# Mutating a minibinder against an HD-GYP domain protein

The target was a bacterial HD-GYP domain-containing protein, possibly a single domain of it. Its site combined helices and a neighboring loop, with hydrophobic and aromatic side chains set among charged ones.

Target sequence: METVRIQQEHAMQQVHVDNLRGNEVLGMPVVSSGNVILISEGTVLSEEYIKKLRELDIQDVYIRNNGADENRVYSIDETYSESKRNIENVLEKHIYKHNSDLQKVAVEAVRIMDSVIEKPEVVNGLTEIRNISTDMYSHCINVCSMSTILAIRLKMTETQVHDIAMGAILHDIGLKYIKVPYINVDVEDMSPKNQMEYKKHTIYGYSALQDETWLSDTAKDIILMHHEREDGNGYPFQNSRFRVSQEVKLVAVCDDFDAMISGIGRRKMKIYEAIEYIKVNAGIIYERSVASKLLKTMAVYPVGTRVLTSDGEIGVVEKQNSEAPERPVIKILKGADGHDYEKPDFKDLMKILTLFIVDTID

Starting minibinder: MWKEVFEEFKGESFGLKDFLPIFEDIGPSAAVKFLERAIKNNAKDEEKFKTLERLLKYLREHPEVFDKEDAERLLERLRKKHAS

Predicted complex (target, then binder):
Amino acid sequence: METVRIQQEHAMQQVHVDNLRGNEVLGMPVVSSGNVILISEGTVLSEEYIKKLRELDIQDVYIRNNGADENRVYSIDETYSESKRNIENVLEKHIYKHNSDLQKVAVEAVRIMDSVIEKPEVVNGLTEIRNISTDMYSHCINVCSMSTILAIRLKMTETQVHDIAMGAILHDIGLKYIKVPYINVDVEDMSPKNQMEYKKHTIYGYSALQDETWLSDTAKDIILMHHEREDGNGYPFQNSRFRVSQEVKLVAVCDDFDAMISGIGRRKMKIYEAIEYIKVNAGIIYERSVASKLLKTMAVYPVGTRVLTSDGEIGVVEKQNSEAPERPVIKILKGADGHDYEKPDFKDLMKILTLFIVDTID
Amino acid sequence: MWKEVFEEFKGESFGLKDFLPIFEDIGPSAAVKFLERAIKNNAKDEEKFKTLERLLKYLREHPEVFDKEDAERLLERLRKKHAS
Repeated sequence: METVRIQQEHAMQQVHVDNLRGNEVLGMPVVSSGNVILISEGTVLSEEYIKKLRELDIQDVYIRNNGADENRVYSIDETYSESKRNIENVLEKHIYKHNSDLQKVAVEAVRIMDSVIEKPEVVNGLTEIRNISTDMYSHCINVCSMSTILAIRLKMTETQVHDIAMGAILHDIGLKYIKVPYINVDVEDMSPKNQMEYKKHTIYGYSALQDETWLSDTAKDIILMHHEREDGNGYPFQNSRFRVSQEVKLVAVCDDFDAMISGIGRRKMKIYEAIEYIKVNAGIIYERSVASKLLKTMAVYPVGTRVLTSDGEIGVVEKQNSEAPERPVIKILKGADGHDYEKPDFKDLMKILTLFIVDTID
Repeated sequence: MWKEVFEEFKGESFGLKDFLPIFEDIGPSAAVKFLERAIKNNAKDEEKFKTLERLLKYLREHPEVFDKEDAERLLERLRKKHAS
């Protein structure tokens, strides 16, 4: 058992070179027998440095807890509960009273954006969905958060990130006008009449916001076109991919991901099923670079998830491996024979390559 | 009013025509701006151009539904975008 929680509070930890992943920060210089510094403290131990450490026959290095920070998880959850209430209040007033307080939603989008920008785990860690969206407002907040994270990781400009956050937080306000059932129903399984009624939400949302001068054309395009597809089979225009901006494409994949796990215009599915759907449809529905970034960013099995292994064991996800979102560290609770374990047995799926998670359990 | 436009165009394959009744709900200013976006995005697609051109010609002849000057302006823009 080499994963030890008691070391998480120390400034650095000793790690065997064979356990280096290529993202750790060196905590103490590596020196020769003559006290010559070979690798300086603070160096990121990329694959090239790991190879050099092995060539020098160095067995162990000291890593800053920055490596532990790089395995941190950003959670999209209760941090935004106040934002949800504020947005809901503004949008309900706008729909019933036709007033122009919608710019107050901009404040909440900026608050979300600022909270994401300030987190080092956003740049280097995994993102977990802690709470599945329960309504349109939480859905828009989750999509805003995910889209902002992906935009930052894709090195988009501050203007692009701002436009993405604004468009994402507002993208589905048109759902307030939709009267056909759309919860836990795939759109393609609805009657043709109900499909068309549901698809109007992009136009309703655009119409509500098209005169707002504080909202950029890019943000308005996100609201109108977040259901356009790379293969041209989306809506409302069935645009070719060359007519859709990258900002729209980024929000589109985040929107579909959250919708799939929440059951908005989709049959609700497990996170790992939604991830597989995005993999299969990269380059068909979703633009490849934004899909790839989502797949590298989102934890497939959030910490605390109960899992079934390919060996028939039942366990709980203990911590993430940021380089391999599908291969976390698992605490085994029940063996294949059905016996409960009194002492924890931990299995790191990055080390045990023949073991897989095959399903999740409530 | 827009229901009548929808009935005139409901046999067309271009998905945009299926949304025509919504313009009654969103009003004339939003309908103009939506059609400007539709032109921007679709004028180069030959099938979509023809559907938009037929729609705008129809709207030009039906001032009870859509402002004639707006329809003429949009039709001119559509044709310029298609040709460029």

All structures and outcomes here were predicted by a model, and no binding was measured. The binder had 84 residues, so every residue numbered above 84 belongs to the target.

## 1. Phe19 to Asn and Ile22 to Tyr

In binder helix 2, Phe19 lay against target Met196, Lys199, Lys200, Ile203 and Pro236, while Ile22 touched Lys200, Ile203 and Tyr204. Placed in the starting design, the pair was predicted to be highly unfavorable to binding.

The binder could no longer be placed reliably on the target. Lost hydrophobic packing at position 19 or crowding at 22 may have been responsible.

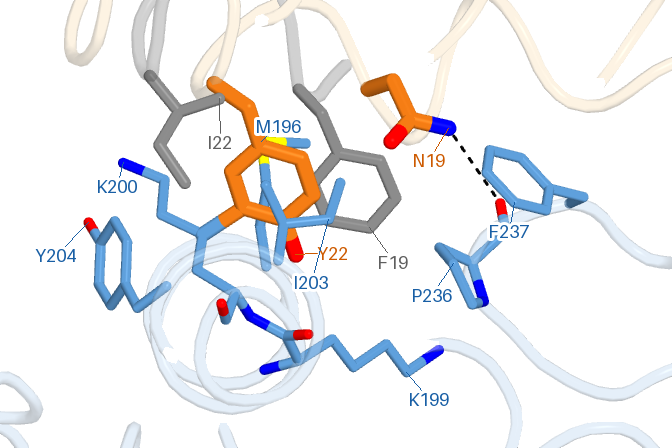
Phe19 to Asn and Ile22 to Tyr near target Met196, Lys200 and Ile203, with old side chains gray, new ones orange and target residues blue. These views use one predicted model apiece and draw its polar contacts as dashes; only those that persist from model to model count as bonds in the text.

## 2. Phe34 to Ile

Phe34, in helix 3, contacted target Ile203, Leu224 and Phe237. In the model, isoleucine seemed to help binding greatly, and this variant became the running best.

Ile34 kept Ile203 and Phe237 and exchanged Leu224 for Tyr206. Binder Ile26 also reached Ile203, and Lys33 reached Tyr206, although Asn41 and Lys48 lost contacts with Phe237. The smaller, branched side chain probably let the helices settle more snugly.

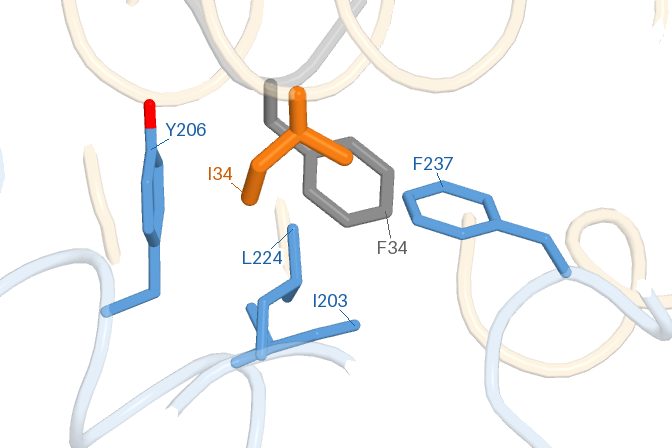
Phe34 to Ile among target Ile203, Tyr206, Leu224 and Phe237.

## 3. Phe19 to Tyr and Lys44 to Gln

Phe19 now touched target Tyr235 as well as its earlier partners, while Lys44, in a binder loop, grazed Arg243. The prediction was that these mutations together would compromise binding.

Tyr19 lost Lys200, Gln44 rested against Arg243, and binder Ile34 lost Ile203. Looser hydrophobic packing was a plausible cause, though this variant did not separate the two mutations.

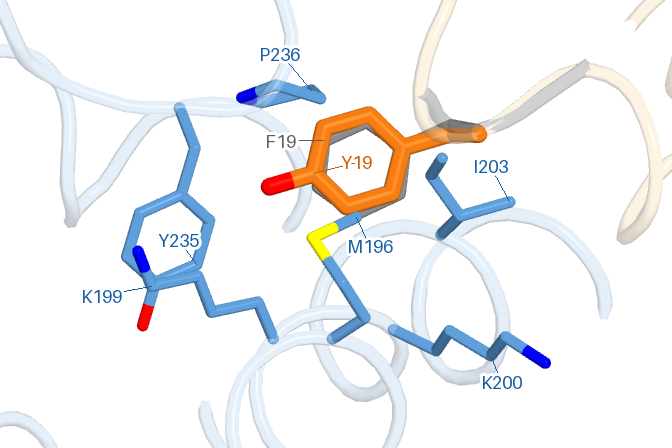
Phe19 to Tyr near target Lys200, Ile203 and Tyr235.

## 4. Arg37 to Met

Arg37, in helix 3, formed salt bridges with target Asp217 and Asp221 and lay against Tyr206, to which it hydrogen-bonded. Predicted binding with methionine was severely impaired.

Met37 contacted Met225 and Phe237 instead, and binder Ile34 lost Ile203. The neutral side chain apparently offered too little to offset the lost acidic partners and Tyr206.

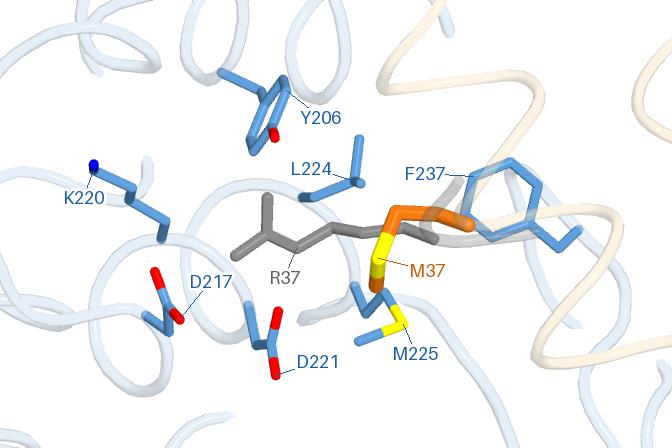
Arg37 to Met near target Tyr206, Asp217, Asp221 and Met225.

## 5. Ile22 to Ala

Ile22 spanned target Lys200, Ile203 and Tyr204 from helix 2. Relative to the running best, alanine gave a better predicted binder and was carried forward.

Ala22 touched only Lys200, but binder Phe14 gained packing against Phe237, as did Asp25 against Tyr204. Trimming this side chain may have allowed a better fit elsewhere.

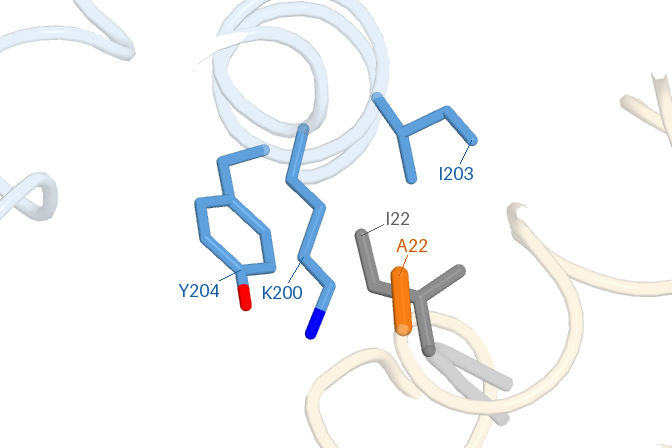
Ile22 to Ala beside target Lys200, Ile203 and Tyr204.

## 6. Leu16 to Gly and Arg37 to Leu

Leu16, in helix 2, touched target Phe237 and shared a backbone hydrogen bond with Pro236. Arg37 engaged Asp217, Asp221, Tyr206 and Phe237. The pair seemed inconsequential for modelled binding and was not kept.

Gly16 only brushed Met196. Leu37 lost the salt bridges but, unlike methionine, stayed against Tyr206 as well as Phe237. Binder Ser13 and Asp18 gained hydrogen bonds to Gln238, while Gly15 lost its own. These shifts may have compensated, but leucine's separate effect remained unknown.

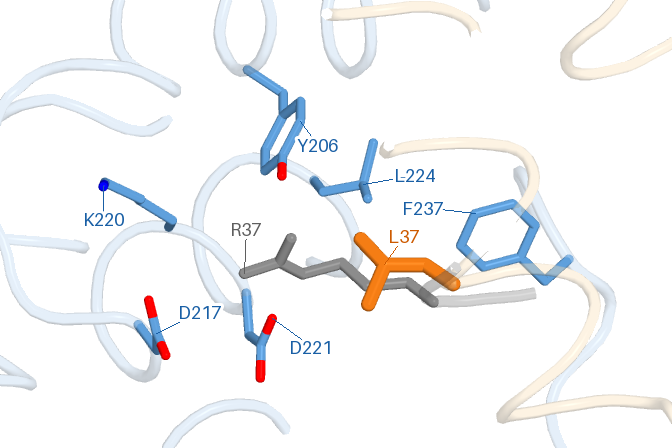
Arg37 to Leu near target Tyr206, Asp217, Asp221 and Phe237.

## 7. Phe19 to Tyr

Phe19 sat between the target helix bearing Met196, Lys199, Lys200 and Ile203 and the loop bearing Tyr235 and Pro236. Tyrosine alone was predicted to hurt binding.

Tyr19 lost Met196 and Lys200. Binder Phe6 picked up Met196, but Phe14 left Phe237. The added hydroxyl probably fitted this groove poorly, which could also explain variant 3.

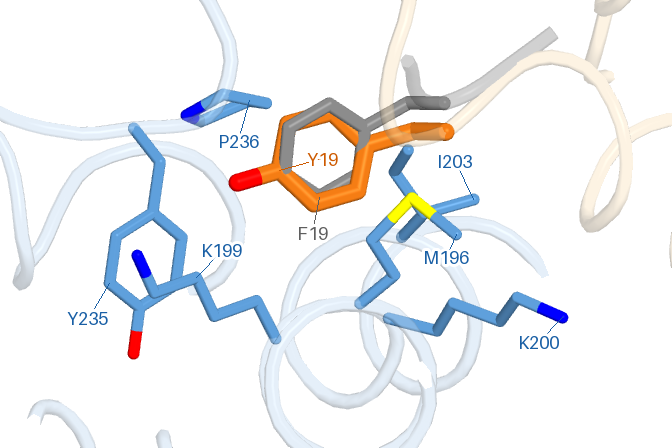
Phe19 to Tyr among target Met196, Lys200, Tyr235 and Pro236.

## 8. Ala22 to Trp

Ala22 contacted only target Lys200. With tryptophan there, binding was expected to be badly compromised.

Despite its size, Trp22 also reached only Lys200, while binder Arg37 gained Leu224. The contacts did not explain the drop, but alanine's advantage over isoleucine suggested that space here was limited.

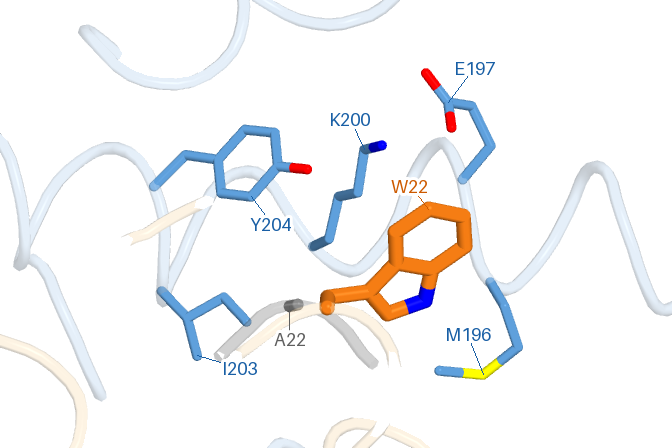
Ala22 to Trp near target Lys200, Ile203 and Tyr204.

## 9. Lys33 to Ser and Asn41 to Tyr

In helix 3, Lys33 touched target Tyr206, hydrogen-bonded to Gln210 and formed a salt bridge with Asp211. Asn41 lay against Asn239 and Arg243. Computed binding was improved, and both mutations entered the running best.

Ser33 hydrogen-bonded to Tyr206. Tyr41 hydrogen-bonded to Asp221 and also contacted Met225, Arg243 and Val244. A tyrosine can cover nonpolar surface while offering its hydroxyl to an acid, but either mutation could have supplied the gain.

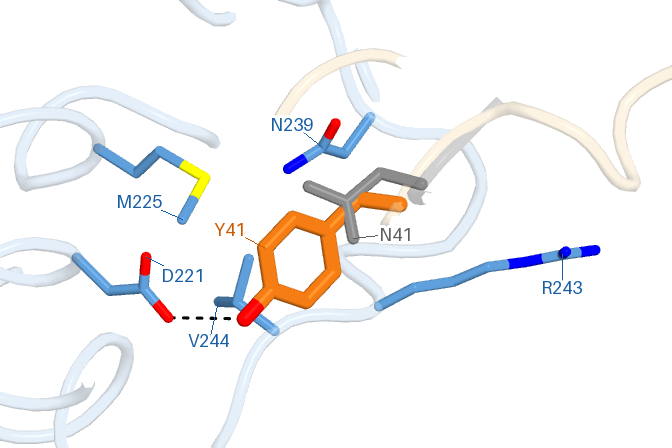
Asn41 to Tyr near target Asp221, Met225, Arg243 and Val244.

## 10. Ser29 to Asn and Asn42 to Ile

At opposite ends of helix 3, Ser29 hydrogen-bonded to target Gln210 and Asn42 to Asn239. Placed in the running best, the mutations appeared unfavorable to predicted binding.

Asn29 merely skimmed Gln210, and Ile42 leaned on Asn239 without a polar group to offer. Losing one or both hydrogen bonds likely contributed.

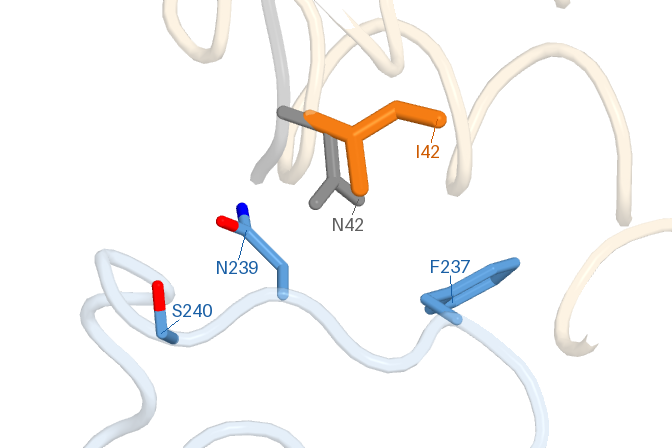
Asn42 to Ile near target Phe237, Asn239 and Ser240.

## 11. Ser13 to Lys

Ser13, in a binder loop, made glancing contact with target Gln238. Lysine looked binding-neutral in the model and was not kept.

Lys13 was equally marginal against Gln238, probably because the position lay at the rim of the interface.

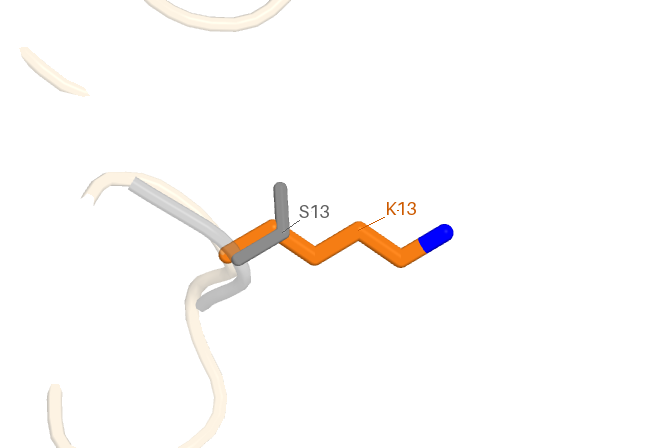
Ser13 to Lys, with no target residue close enough to be drawn.

## 12. Asp25 to Thr

Asp25, in helix 2, lay against target Tyr204 and hydrogen-bonded to it. If threonine replaced it, the model indicated, binding would suffer.

Thr25 kept the packing but lost the hydrogen bond, and binder Leu16 disengaged from Pro236 and Phe237. A new salt bridge from binder Asp18 to Lys199 apparently did not compensate. The carboxylate was probably the better partner for the tyrosine hydroxyl.

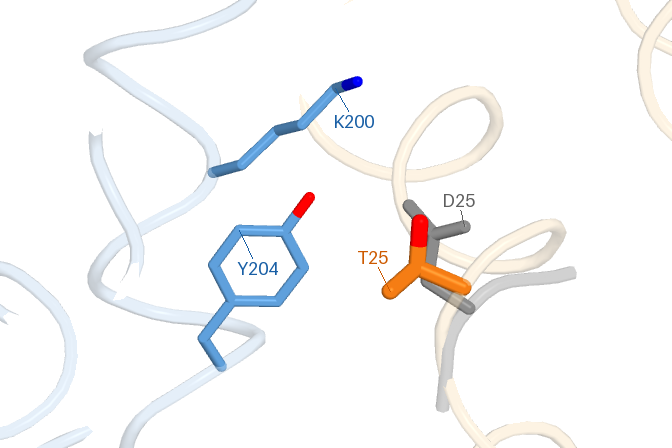
Asp25 to Thr beside target Lys200 and Tyr204.

## 13. Asp45 to Gln

Asp45, in a binder loop, hydrogen-bonded to target Ser240. Modelled binding with glutamine was impaired.

Gln45 found no stable partner, and binder Gly15 and Leu16 lost their backbone hydrogen bonds to the same target loop. The short acidic side chain may have helped align the binder along that loop.

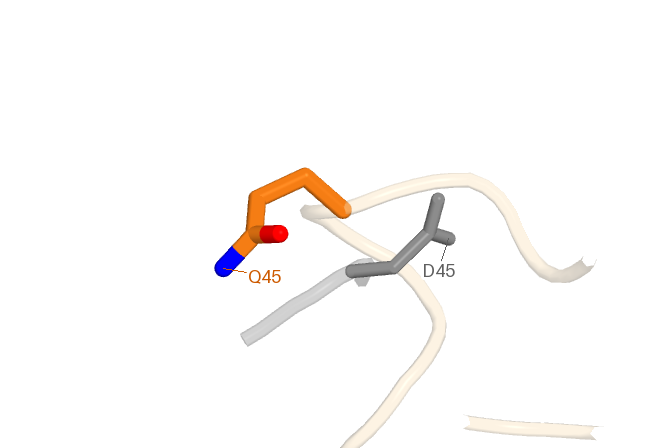
Asp45 to Gln, with the old binder laid onto the new pose and no target residue close enough to be drawn.

## 14. Lys44 to Arg

Loop residue Lys44 scarcely reached target Arg243. Relative to the running best, arginine gave a roughly equivalent predicted binder and was not kept.

Arg44 brought its positive charge near that of Arg243. Exposure to solvent may have softened the repulsion.

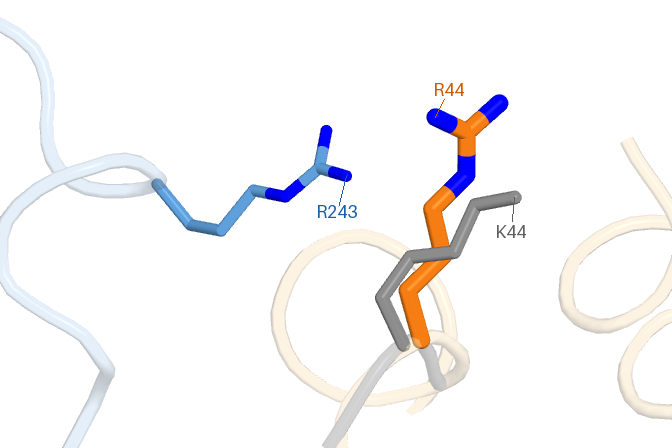
Lys44 to Arg beside target Arg243.

## 15. Ala30 to Leu

Ala30, in helix 3, sat against target Ser207. In the running best, leucine seemed strongly unfavorable to computed binding.

Leu30 touched both Ser207 and Gln210, but binder Gly15 and Leu16 lost their hold on Pro236, Phe237 and Gln238. The extra bulk probably acted as a wedge that shifted the binder.

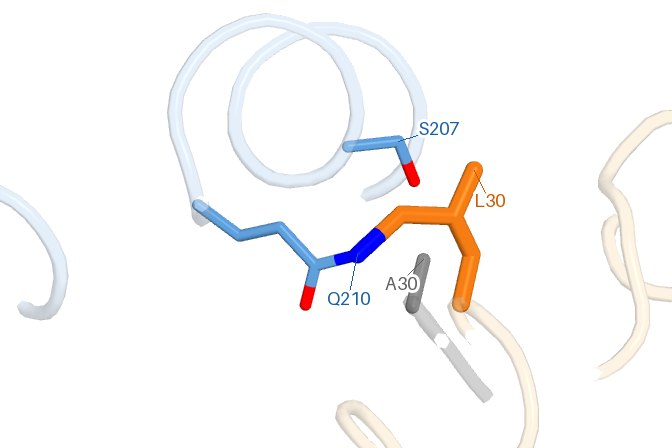
Ala30 to Leu beside target Ser207 and Gln210.

## The final design and what the predictions favored

Variant 9 was the best overall, carrying Ile22 to Ala, Lys33 to Ser, Phe34 to Ile and Asn41 to Tyr. It was predicted to bind far better than the start, with a confidently modelled interface.

Final sequence: MWKEVFEEFKGESFGLKDFLPAFEDIGPSAAVSILERAIKYNAKDEEKFKTLERLLKYLREHPEVFDKEDAERLLERLRKKHAS

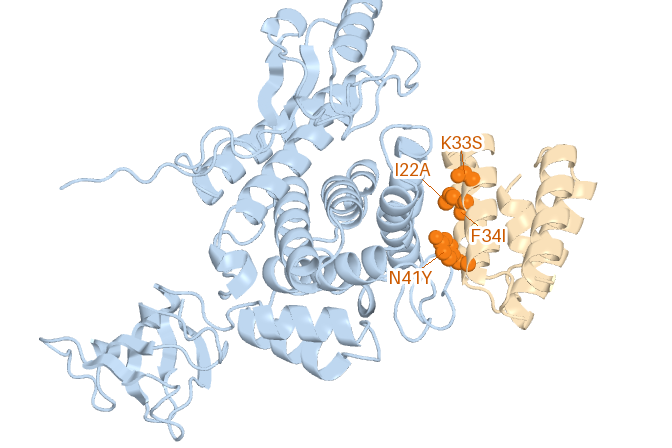
The final complex, with the target pale blue, the binder pale orange and side chains that differ from the start as orange spheres.

The predictions favored a hydrophobic center, with binder Phe19, Ile26 and Ile34 around target Ile203. Phenylalanine outperformed tyrosine at 19, and isoleucine outperformed phenylalanine at 34. Alanine was preferred at 22 and 30, where bulky replacements were costly.

Around that center, they favored matched polar groups: binder Asp25 with Tyr204, Asp45 with Ser240, and Arg37 with Tyr206, Asp217 and Asp221. Methionine at 37 fared badly, although leucine was tolerated alongside Gly16. Ser33 with Tyr41, and Ser29 with Asn42, were supported only as pairs, while the single mutations at 13 and 44 mattered little.

The predictions argued against crowding the target's helical face, removing polar partners without compensation, and pulling the backbone of binder Gly15 and Leu16 away from the target loop around Phe237.